# Single-residue swaps in a minibinder against ApaG

The target was the protein ApaG from Pseudomonadota.

Target sequence: MAQPRFDCSVRVQYLEDRSEPPDGPYAFSYTVTVRNTGDIAAQLVARHWIVTDAQGQVEEVRGLAVVGHQPLLAPGESFEYTSWTMIATPFGRMRGTFFCMTEDAHAFEAPVPEFALVSPGQLH

Starting binder sequence: SDEEVEEELKELIEKIFEEMVESKDVNKGFEKLYKEFVKFVENKGKKLRRRLAKVFIEESIKLWEKLKEKLKKEAKTKEDKLKFHFIFYQ

The predicted pose of the binder on its target:
Amino acid sequence: MAQPRFDCSVRVQYLEDRSEPPDGPYAFSYTVTVRNTGDIAAQLVARHWIVTDAQGQVEEVRGLAVVGHQPLLAPGESFEYTSWTMIATPFGRMRGTFFCMTEDAHAFEAPVPEFALVSPGQLH
Amino acid sequence: SDEEVEEELKELIEKIFEEMVESKDVNKGFEKLYKEFVKFVENKGKKLRRRLAKVFIEESIKLWEKLKEKLKKEAKTKEDKLKFHFIFYQ
């Protein structure tokens, strides 16, 4: 029995040159790595992102897969991409889901663990 | 036939993308697209599912790019352009 699985990880960088403190916006790049840790080839189809700022403002967006690509990954392969987002506050959080399918069209999901969006120079 | 099933899938995908353009509700349209495809293939054999997966990806990308170009031309304000980015480049 095939076991489809993607594992996702993210690293974040504050973009000072696109940010306008203290009133905002605060911009961040995020680099997502998606690895096929399953035993069958599979591809990303779509994604759902949830971005929350420190004031509780929530933005959700869905669409076809990432930055114009729907990569097909063999077992052990990985795909990496970078994009950016903005929030109104100097910190926030982001999480999501990739909607995926095996090469023979069995659906599965890959969660993106919640990660922080934090600008430097945060004061108490 | 398999070719008739493939054409049925293409027509389904096109219809859903037309609804996205009309409503400008990409979130709802995408949710429908994925759900309808999963349902479309659930009773198909492995060989046909593999073929349908390829058709789905190729057709969806083609139509997604057309939608992107259409909405890019319509994005005029700074706020419109941010929304466009969130839809297409996240």
């Amino acid at each position: 029995m095939a076991q489809p699985r993607f594992d996702c990880s993210v690293r974040v960088q504050y973009l000072e040159d696109r940010s306008e403190p203290p009133d905002g916006p605060y911009a961040f790049s995020y680099t997502v790595t998606v690895r096929n840790t399953g035993d069958i080839a599979a591809q990303l189809v779509a994604r759902h992102w949830i971005v929350t700022d420190a004031q509780g403002q929530v933005e959700e967006v869905r669409g076809l897969a990432v930055v114009g690509h729907q990569p097909l990954l063999a077992p052990g392969e990985s795909f990496e991409y970078t994009s950016w987002t903005m929030i109104a506050t100097p910190f926030g959080r982001m999480r999501g889901t990739f909607f995926c399918m095996t090469e023979d069209a069995h659906a599965f999901e890959a969660p993106v663990p919640e990660f922080a969006l934090v600008s430097p120079g945060q004061l108490h | 036939s398999d070719e008739e099933v493939e054409e049925e899938l293409k027509e389904l995908i096109e219809k859903i993308f037309e609804e996205m353009v009309e409503s400008k509700d990409v979130n709802k349209g995408f949710e429908k697209l994925y759900k309808e495809f999963v349902k479309f293939v659930e009773n198909k054999g492995k060989k046909l599912r593999r073929r349908l997966a390829k058709v789905f990806i190729e057709e969806s990308i083609k139509l997604w790019e057309k939608l992107k170009e259409k909405l890019k031309k319509e994005a005029k304000t700074k706020e419109d352009k941010l929304k466009f980015h969130f839809i297409f480049y996240q």

All structures of the binder with its target were computed models, and the binding outcomes drawn from them are predictions, not measurements.

## 1. F86K

In helix 4 of the starting binder, F86 rested against target V61. Swapping it for lysine increased predicted affinity, and F86K was carried forward.

K86 kept the V61 contact, formed a salt bridge with target E59 and hydrogen-bonded through its backbone to target R47. Binder Q90 gained a contact with target T85 but lost hydrogen bonds to Y30 and Y81. The benefit may have come from a side chain able to reach E59 as well as V61.

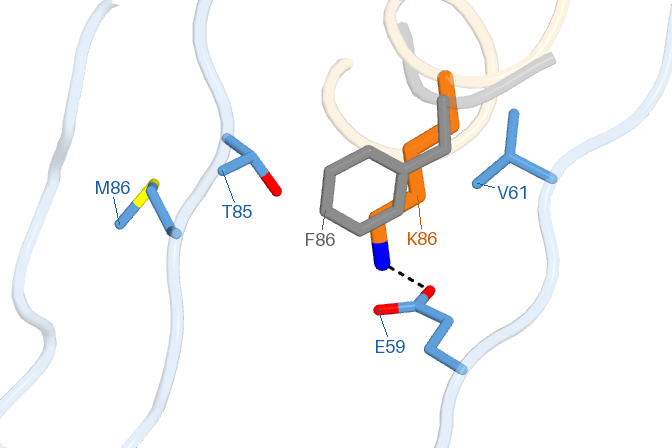
F86K, with the old side chain in gray, the new one in orange and target E59, V61, T85 and M86 in blue. These views use one predicted model apiece and draw its polar contacts as dashes; the text counts only contacts that most of the models share.

## 2. F37V

Binder F37, in helix 2, lay against target M101 and A105. With valine there, the variant was predicted to bind more weakly than the best design so far, so phenylalanine stayed.

V37 only grazed M101, and binder A53 and I57 also lost contact with that methionine. Valine was probably too short to fill this hydrophobic space, and new contacts elsewhere, including binder F56 with target M101, did not make up for it.

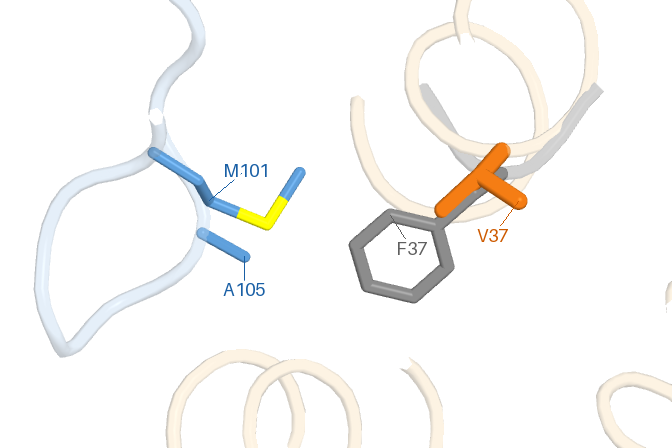
F37V beside target M101 and A105.

## 3. E31L

Leucine replaced E31, a helix 2 residue that formed a salt bridge with target R62. Predicted affinity was essentially unchanged, and the swap was not kept.

L31 leaned against R62, while binder K86 lost its packing against target E59. Nonpolar contact along the arginine may have offset the missing charge pair, or the pair may have contributed little.

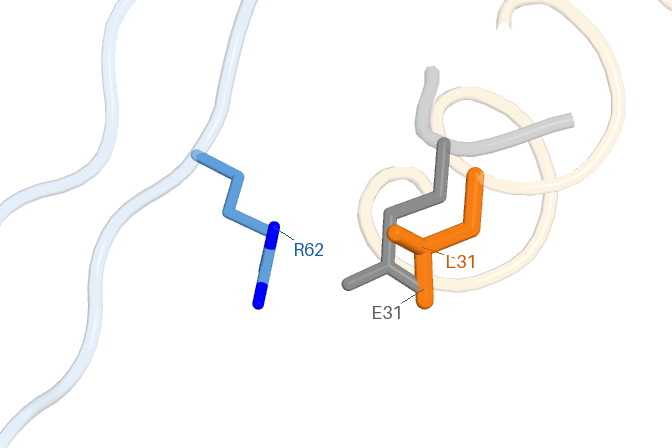
E31L next to target R62.

## 4. I61V

In helix 3, binder I61 contacted target Q70. Shortening it to valine made no clear difference to predicted binding, and isoleucine was retained.

V61 made only marginal contact with target L64 and Q70, which suggested that close packing against the polar glutamine mattered little.

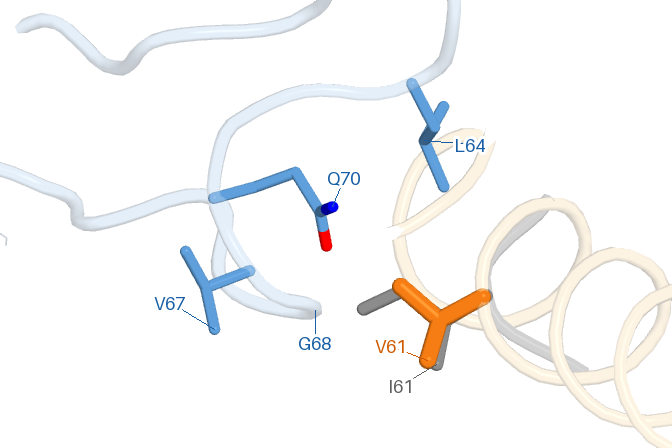
I61V with target L64, V67, G68 and Q70.

## 5. F30I

The ring of binder F30, in helix 2, sat against target A46, G63 and L64. The isoleucine variant was predicted to bind more tightly and became the best design so far, carrying F86K+F30I.

I30 contacted target R62 and G63. Binder N27 gained a hydrogen bond to the backbone of target E60 and a contact with V61, and binder Y34 bonded to the backbone of target F108. A more compact hydrophobic residue probably let helix 2 settle better against the target's strands.

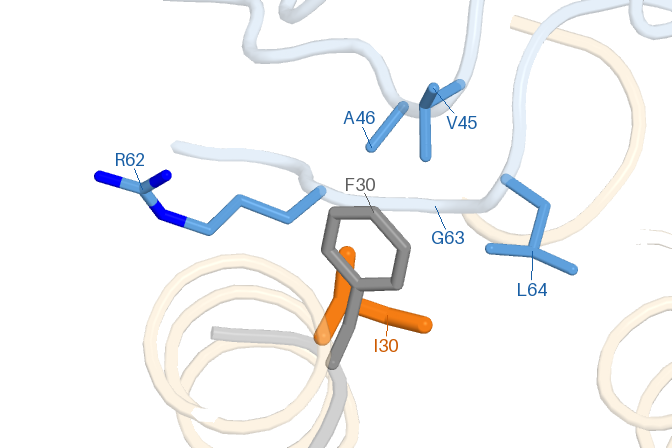
F30I among target V45, A46, R62, G63 and L64.

## 6. I87W

Binder I87, in helix 4, engaged target R47 through a backbone hydrogen bond. Tryptophan left predicted affinity about where it had been and was not adopted.

W87 made the same bond and added no contacts. An interaction made by the main chain would plausibly be indifferent to the larger side chain.

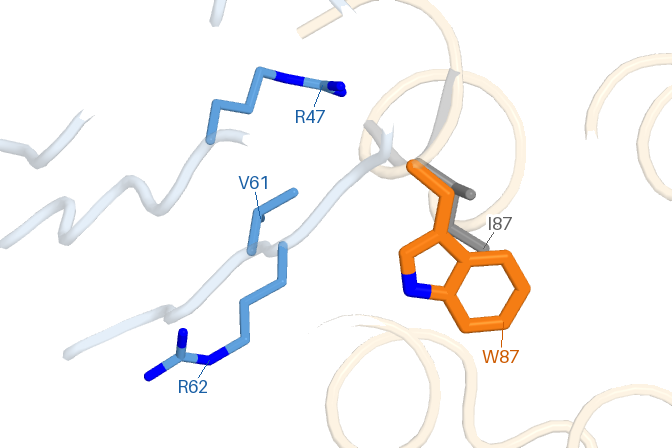
I87W near target R47, V61 and R62.

## 7. E31Q

Binder E31, which now both packed against target R62 and paired with its charge, was swapped for glutamine. The variant was predicted to bind about as tightly as the best design so far, and glutamate remained.

The neutral Q31 kept the packing without the salt bridge, and binder N27 lost contact with target V61. Together with E31L, this suggested that position 31 did not need a charge.

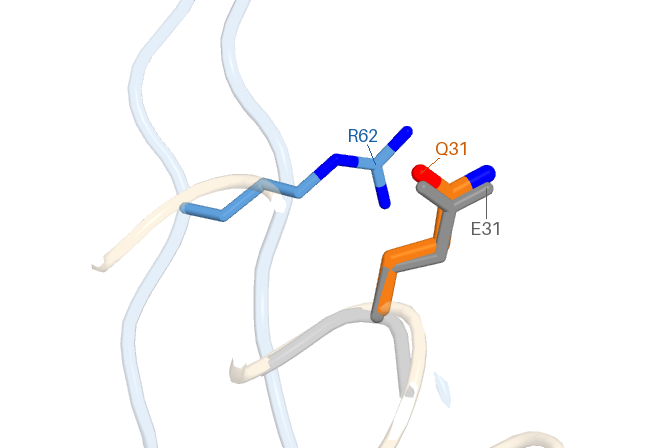
E31Q alongside target R62.

## 8. Y34E

In helix 2, binder Y34 contacted target V45 and F99 and hydrogen-bonded to the backbone of C100 and F108. Predicted affinity increased when glutamate took its place, and the best design so far became F86K+F30I+Y34E.

E34 still touched F99 and formed a salt bridge with target R62. Binder L33, V38 and K46 gained contacts with target L64, F99 and D104, respectively, while a few others lapsed, including binder K86 with target V61. Removing the bulky ring may have eased the fit of helix 2; this swap alone could not separate that effect from the new charge pair.

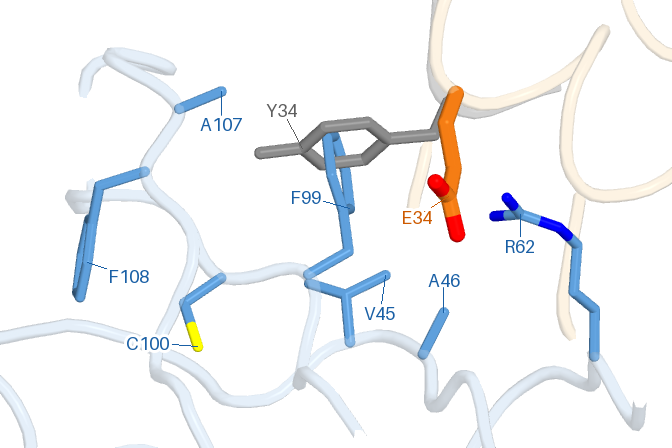
Y34E with surrounding target residues, including V45, R62, F99, C100 and F108.

## 9. R50I

Binder R50, in helix 3, lay against target loop residues E103 and D104 and formed a salt bridge with E103. An isoleucine here had no appreciable effect on predicted affinity, so arginine was kept.

I50 touched only D104, and binder K46 lost its contact with that residue. The salt bridge apparently added little, as is common where water competes for charged groups.

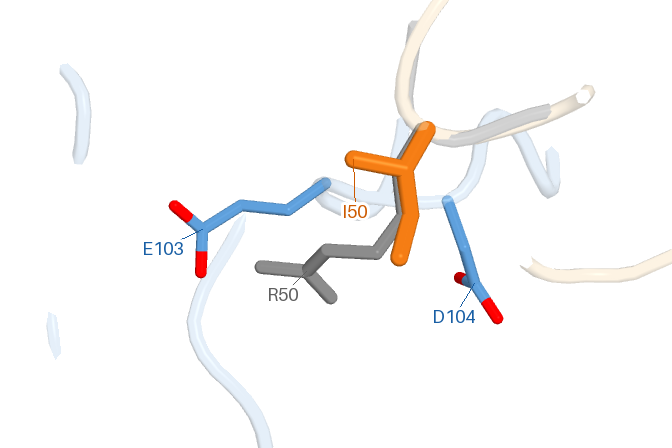
R50I beside target E103 and D104.

## 10. K46Q

Glutamine was placed at binder K46, a helix 3 residue in contact with target D104. Predicted binding held steady, and the swap was set aside.

Q46 preserved the contact and added a hydrogen bond to D104. That bond may simply have replaced the lysine's general attraction to an acidic loop.

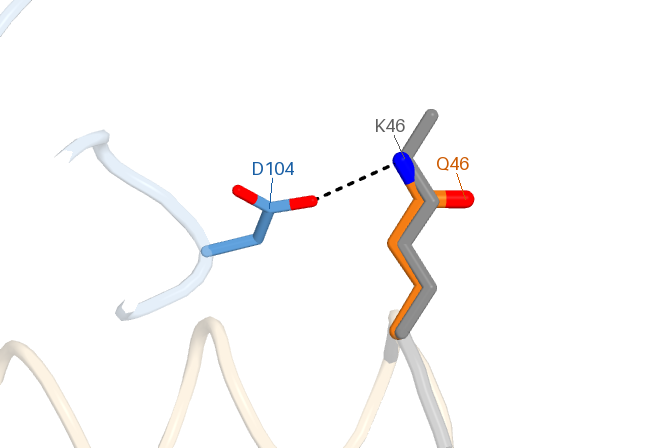
K46Q next to target D104.

## 11. W64Y

Binder W64, in helix 3, covered target G63 and L64 and hydrogen-bonded to the L64 backbone. The tyrosine variant had much the same predicted affinity and was not carried forward.

Y64 reproduced both contacts and the hydrogen bond. Each residue offers an aromatic surface and a hydrogen-bond donor, which probably made them interchangeable here.

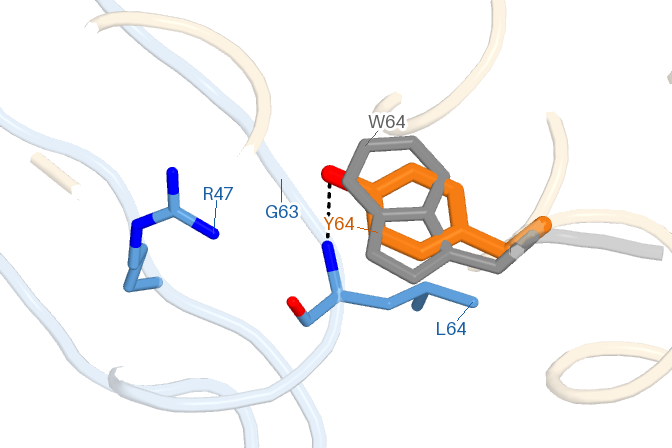
W64Y with target R47, G63 and L64.

## 12. Q90M

The binder's C-terminal Q90 made backbone hydrogen bonds to target Y30, R47 and W49, touched Y30 and T85, and also hydrogen-bonded to T85. Methionine neither increased nor decreased predicted affinity noticeably, so glutamine stayed.

M90 kept the backbone bonds and the packing, lost the bond to T85 and reached target V61. A polar interaction seemed to have been traded for a nonpolar one of similar value.

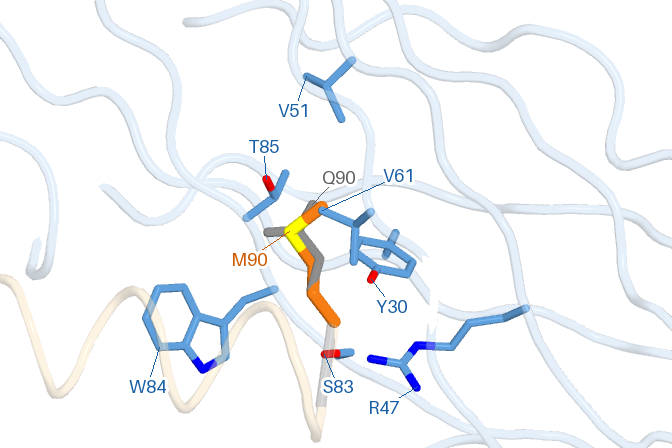
Q90M among target residues including Y30, R47, V61 and T85.

## 13. F37I

Binder F37, still resting on target M101 and A105, was swapped for isoleucine. Predicted affinity was comparable to that of the best design so far, which kept phenylalanine.

I37 contacted target F99 instead, and binder F56 took over from binder A53 against target M101. Isoleucine is one carbon larger than valine and may have been just big enough to stay engaged with this hydrophobic patch, although the two were tested in different backgrounds.

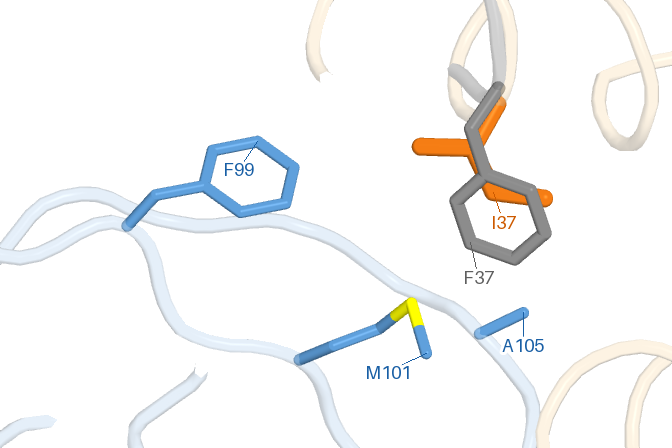
F37I near target F99, M101 and A105.

## 14. K86W

In helix 4, binder K86 lay against target E59 in a salt bridge and made a backbone hydrogen bond to target R47. With tryptophan, the binder was predicted to bind about equally well, and lysine was retained.

W86 spread across target V51, E59, E60 and V61. Binder F88 gained a backbone bond to target R47, while binder Q90 lost its bonds to R47 and W49. Broader packing probably compensated for the lost polar contacts. Both lysine and tryptophan reached E59, which the original phenylalanine had not.

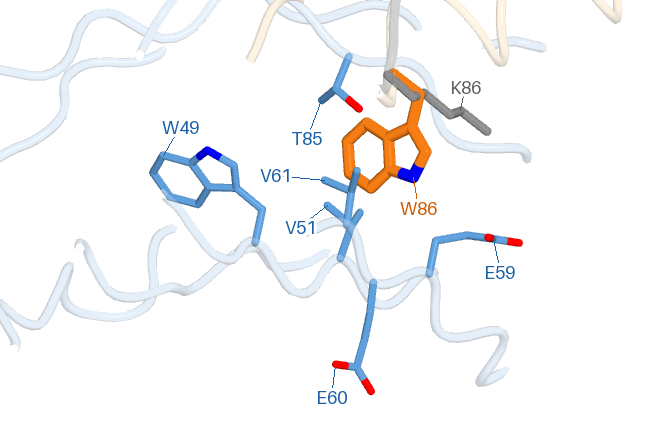
K86W with target W49, V51, E59, E60, V61 and T85.

## 15. V38S

Serine replaced binder V38, which touched target F99 from helix 2. There was no real shift in predicted affinity, and valine remained.

The smaller, polar S38 only brushed target F99 and A107, so hydrophobic contact from this position appeared to be a minor contributor.

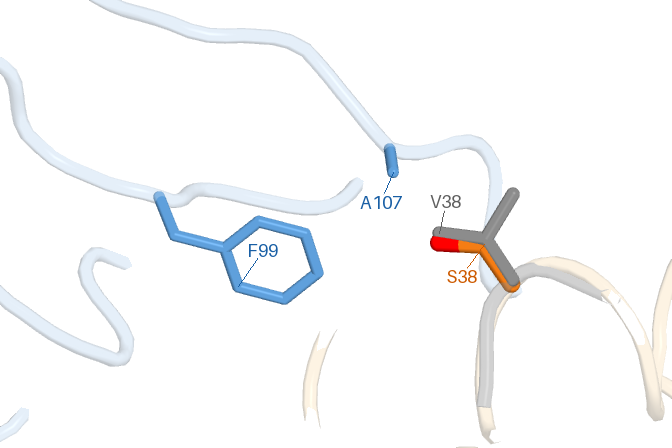
V38S beside target F99 and A107.

## 16. H85A

Binder H85, in helix 4, sat against target W84 and hydrogen-bonded to its backbone. Trimming it to alanine left predicted binding roughly level, and the swap was not kept.

A85 still touched W84 but made no hydrogen bond, and binder Q90 lost its packing against target Y30 and its bond to W49. The contacts did not explain why these losses were tolerated.

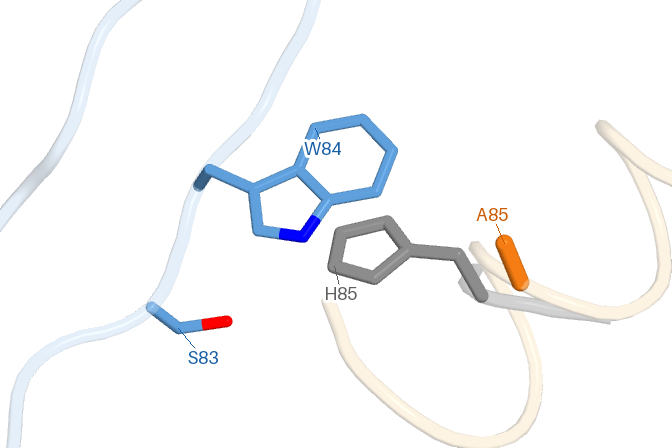
H85A next to target S83 and W84.

## 17. Q90S

Binder Q90, bonded to target Y30, R47, W49 and T85 at the end of the chain, was swapped for serine. The variant roughly matched the best design so far in predicted affinity and did not replace it.

S90 made only a hydrogen bond to R47. A backbone bond to that arginine passed from binder K86 to binder F88, and binder Y89 met target V67. The tail could apparently adopt more than one arrangement at little cost.

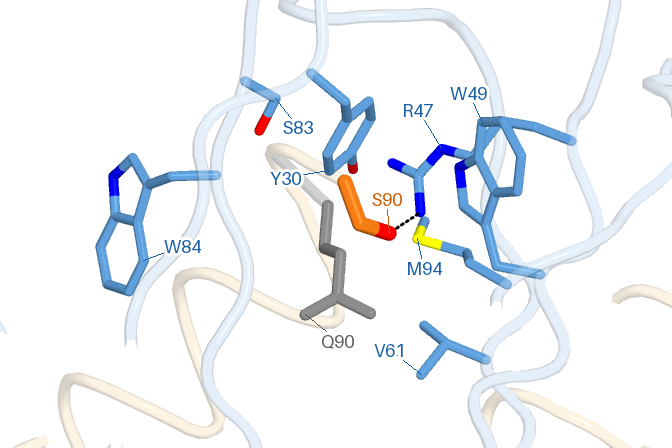
Q90S among target residues including Y30, R47 and W49.

## 18. R50K

Lysine was tried at binder R50, which touched target D104 and formed a salt bridge with E103. Predicted affinity stayed about the same, and arginine was retained.

Despite its positive charge, K50 contacted only D104, and binder K46 no longer touched that residue. As with R50I, the pairing with E103 seemed dispensable.

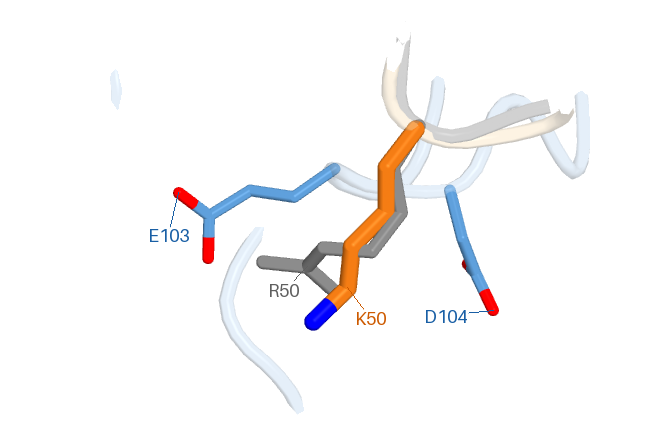
R50K alongside target E103 and D104.

## 19. E34L

Binder E34 paired with target R62 and lay against F99. The leucine variant was predicted to bind about as tightly, so glutamate stayed.

L34 gave up the salt bridge and contacted target A46 and F99. Because a charged and a nonpolar residue performed alike, the earlier gain from Y34E more likely reflected removal of the tyrosine ring than a need for negative charge.

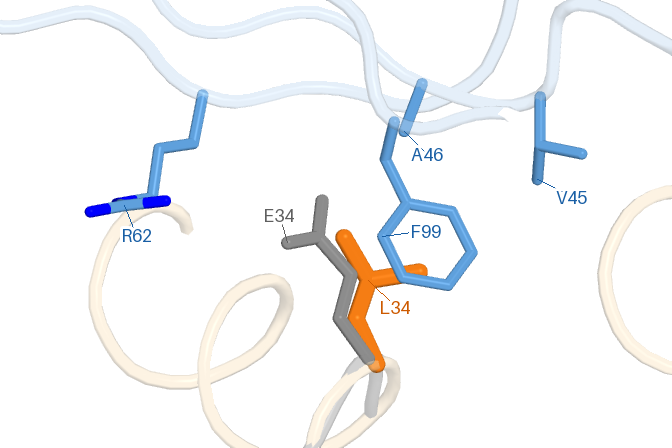
E34L with target V45, A46, R62 and F99.

## The best design and what ApaG favors

The best design overall was F30I+Y34E+F86K. It was predicted to bind far more tightly than the starting binder, and its interface was modeled with confidence.

Final binder sequence: SDEEVEEELKELIEKIFEEMVESKDVNKGIEKLEKEFVKFVENKGKKLRRRLAKVFIEESIKLWEKLKEKLKKEAKTKEDKLKFHKIFYQ

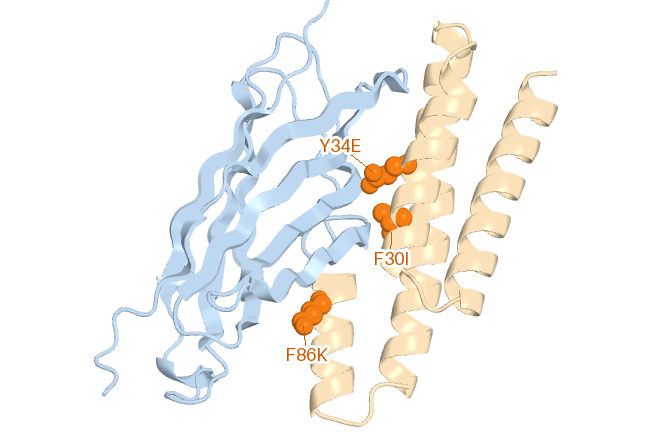
The final complex, with the target in pale blue, the binder in pale orange and the side chains of F30I+Y34E+F86K as orange spheres.

The positions that moved predicted affinity were binder 30, 34 and 37 in helix 2, and 86 in helix 4. The predictions favored a compact hydrophobic residue at 30, against target R62, G63 and L64, and a medium-sized residue at 34, either glutamate or leucine, beside target F99. Position 37 called for a substantial hydrophobic side chain, phenylalanine or isoleucine, on the patch formed by target F99, M101 and A105. Position 86 did best with a long side chain that reached target E59, whether lysine with its charge or tryptophan with its broad surface.

Around these, binder position 64 accepted either tryptophan or tyrosine against target G63 and L64, and the binder's tail attached largely through backbone hydrogen bonds. Binder N27, R49, A53 and I57 also contacted the target but were never varied, so their preferences remain unknown.

The predictions argued against the original aromatic rings at binder positions 30 and 34, phenylalanine at 86 and a residue as small as valine at 37. The swaps tried at 31, 38, 46, 50, 61, 85, 87 and 90 offered no clear gain, and each salt bridge tested could be given up individually. Overall, the models favored side chains sized to fit ApaG's strands more than they favored any particular charge pair.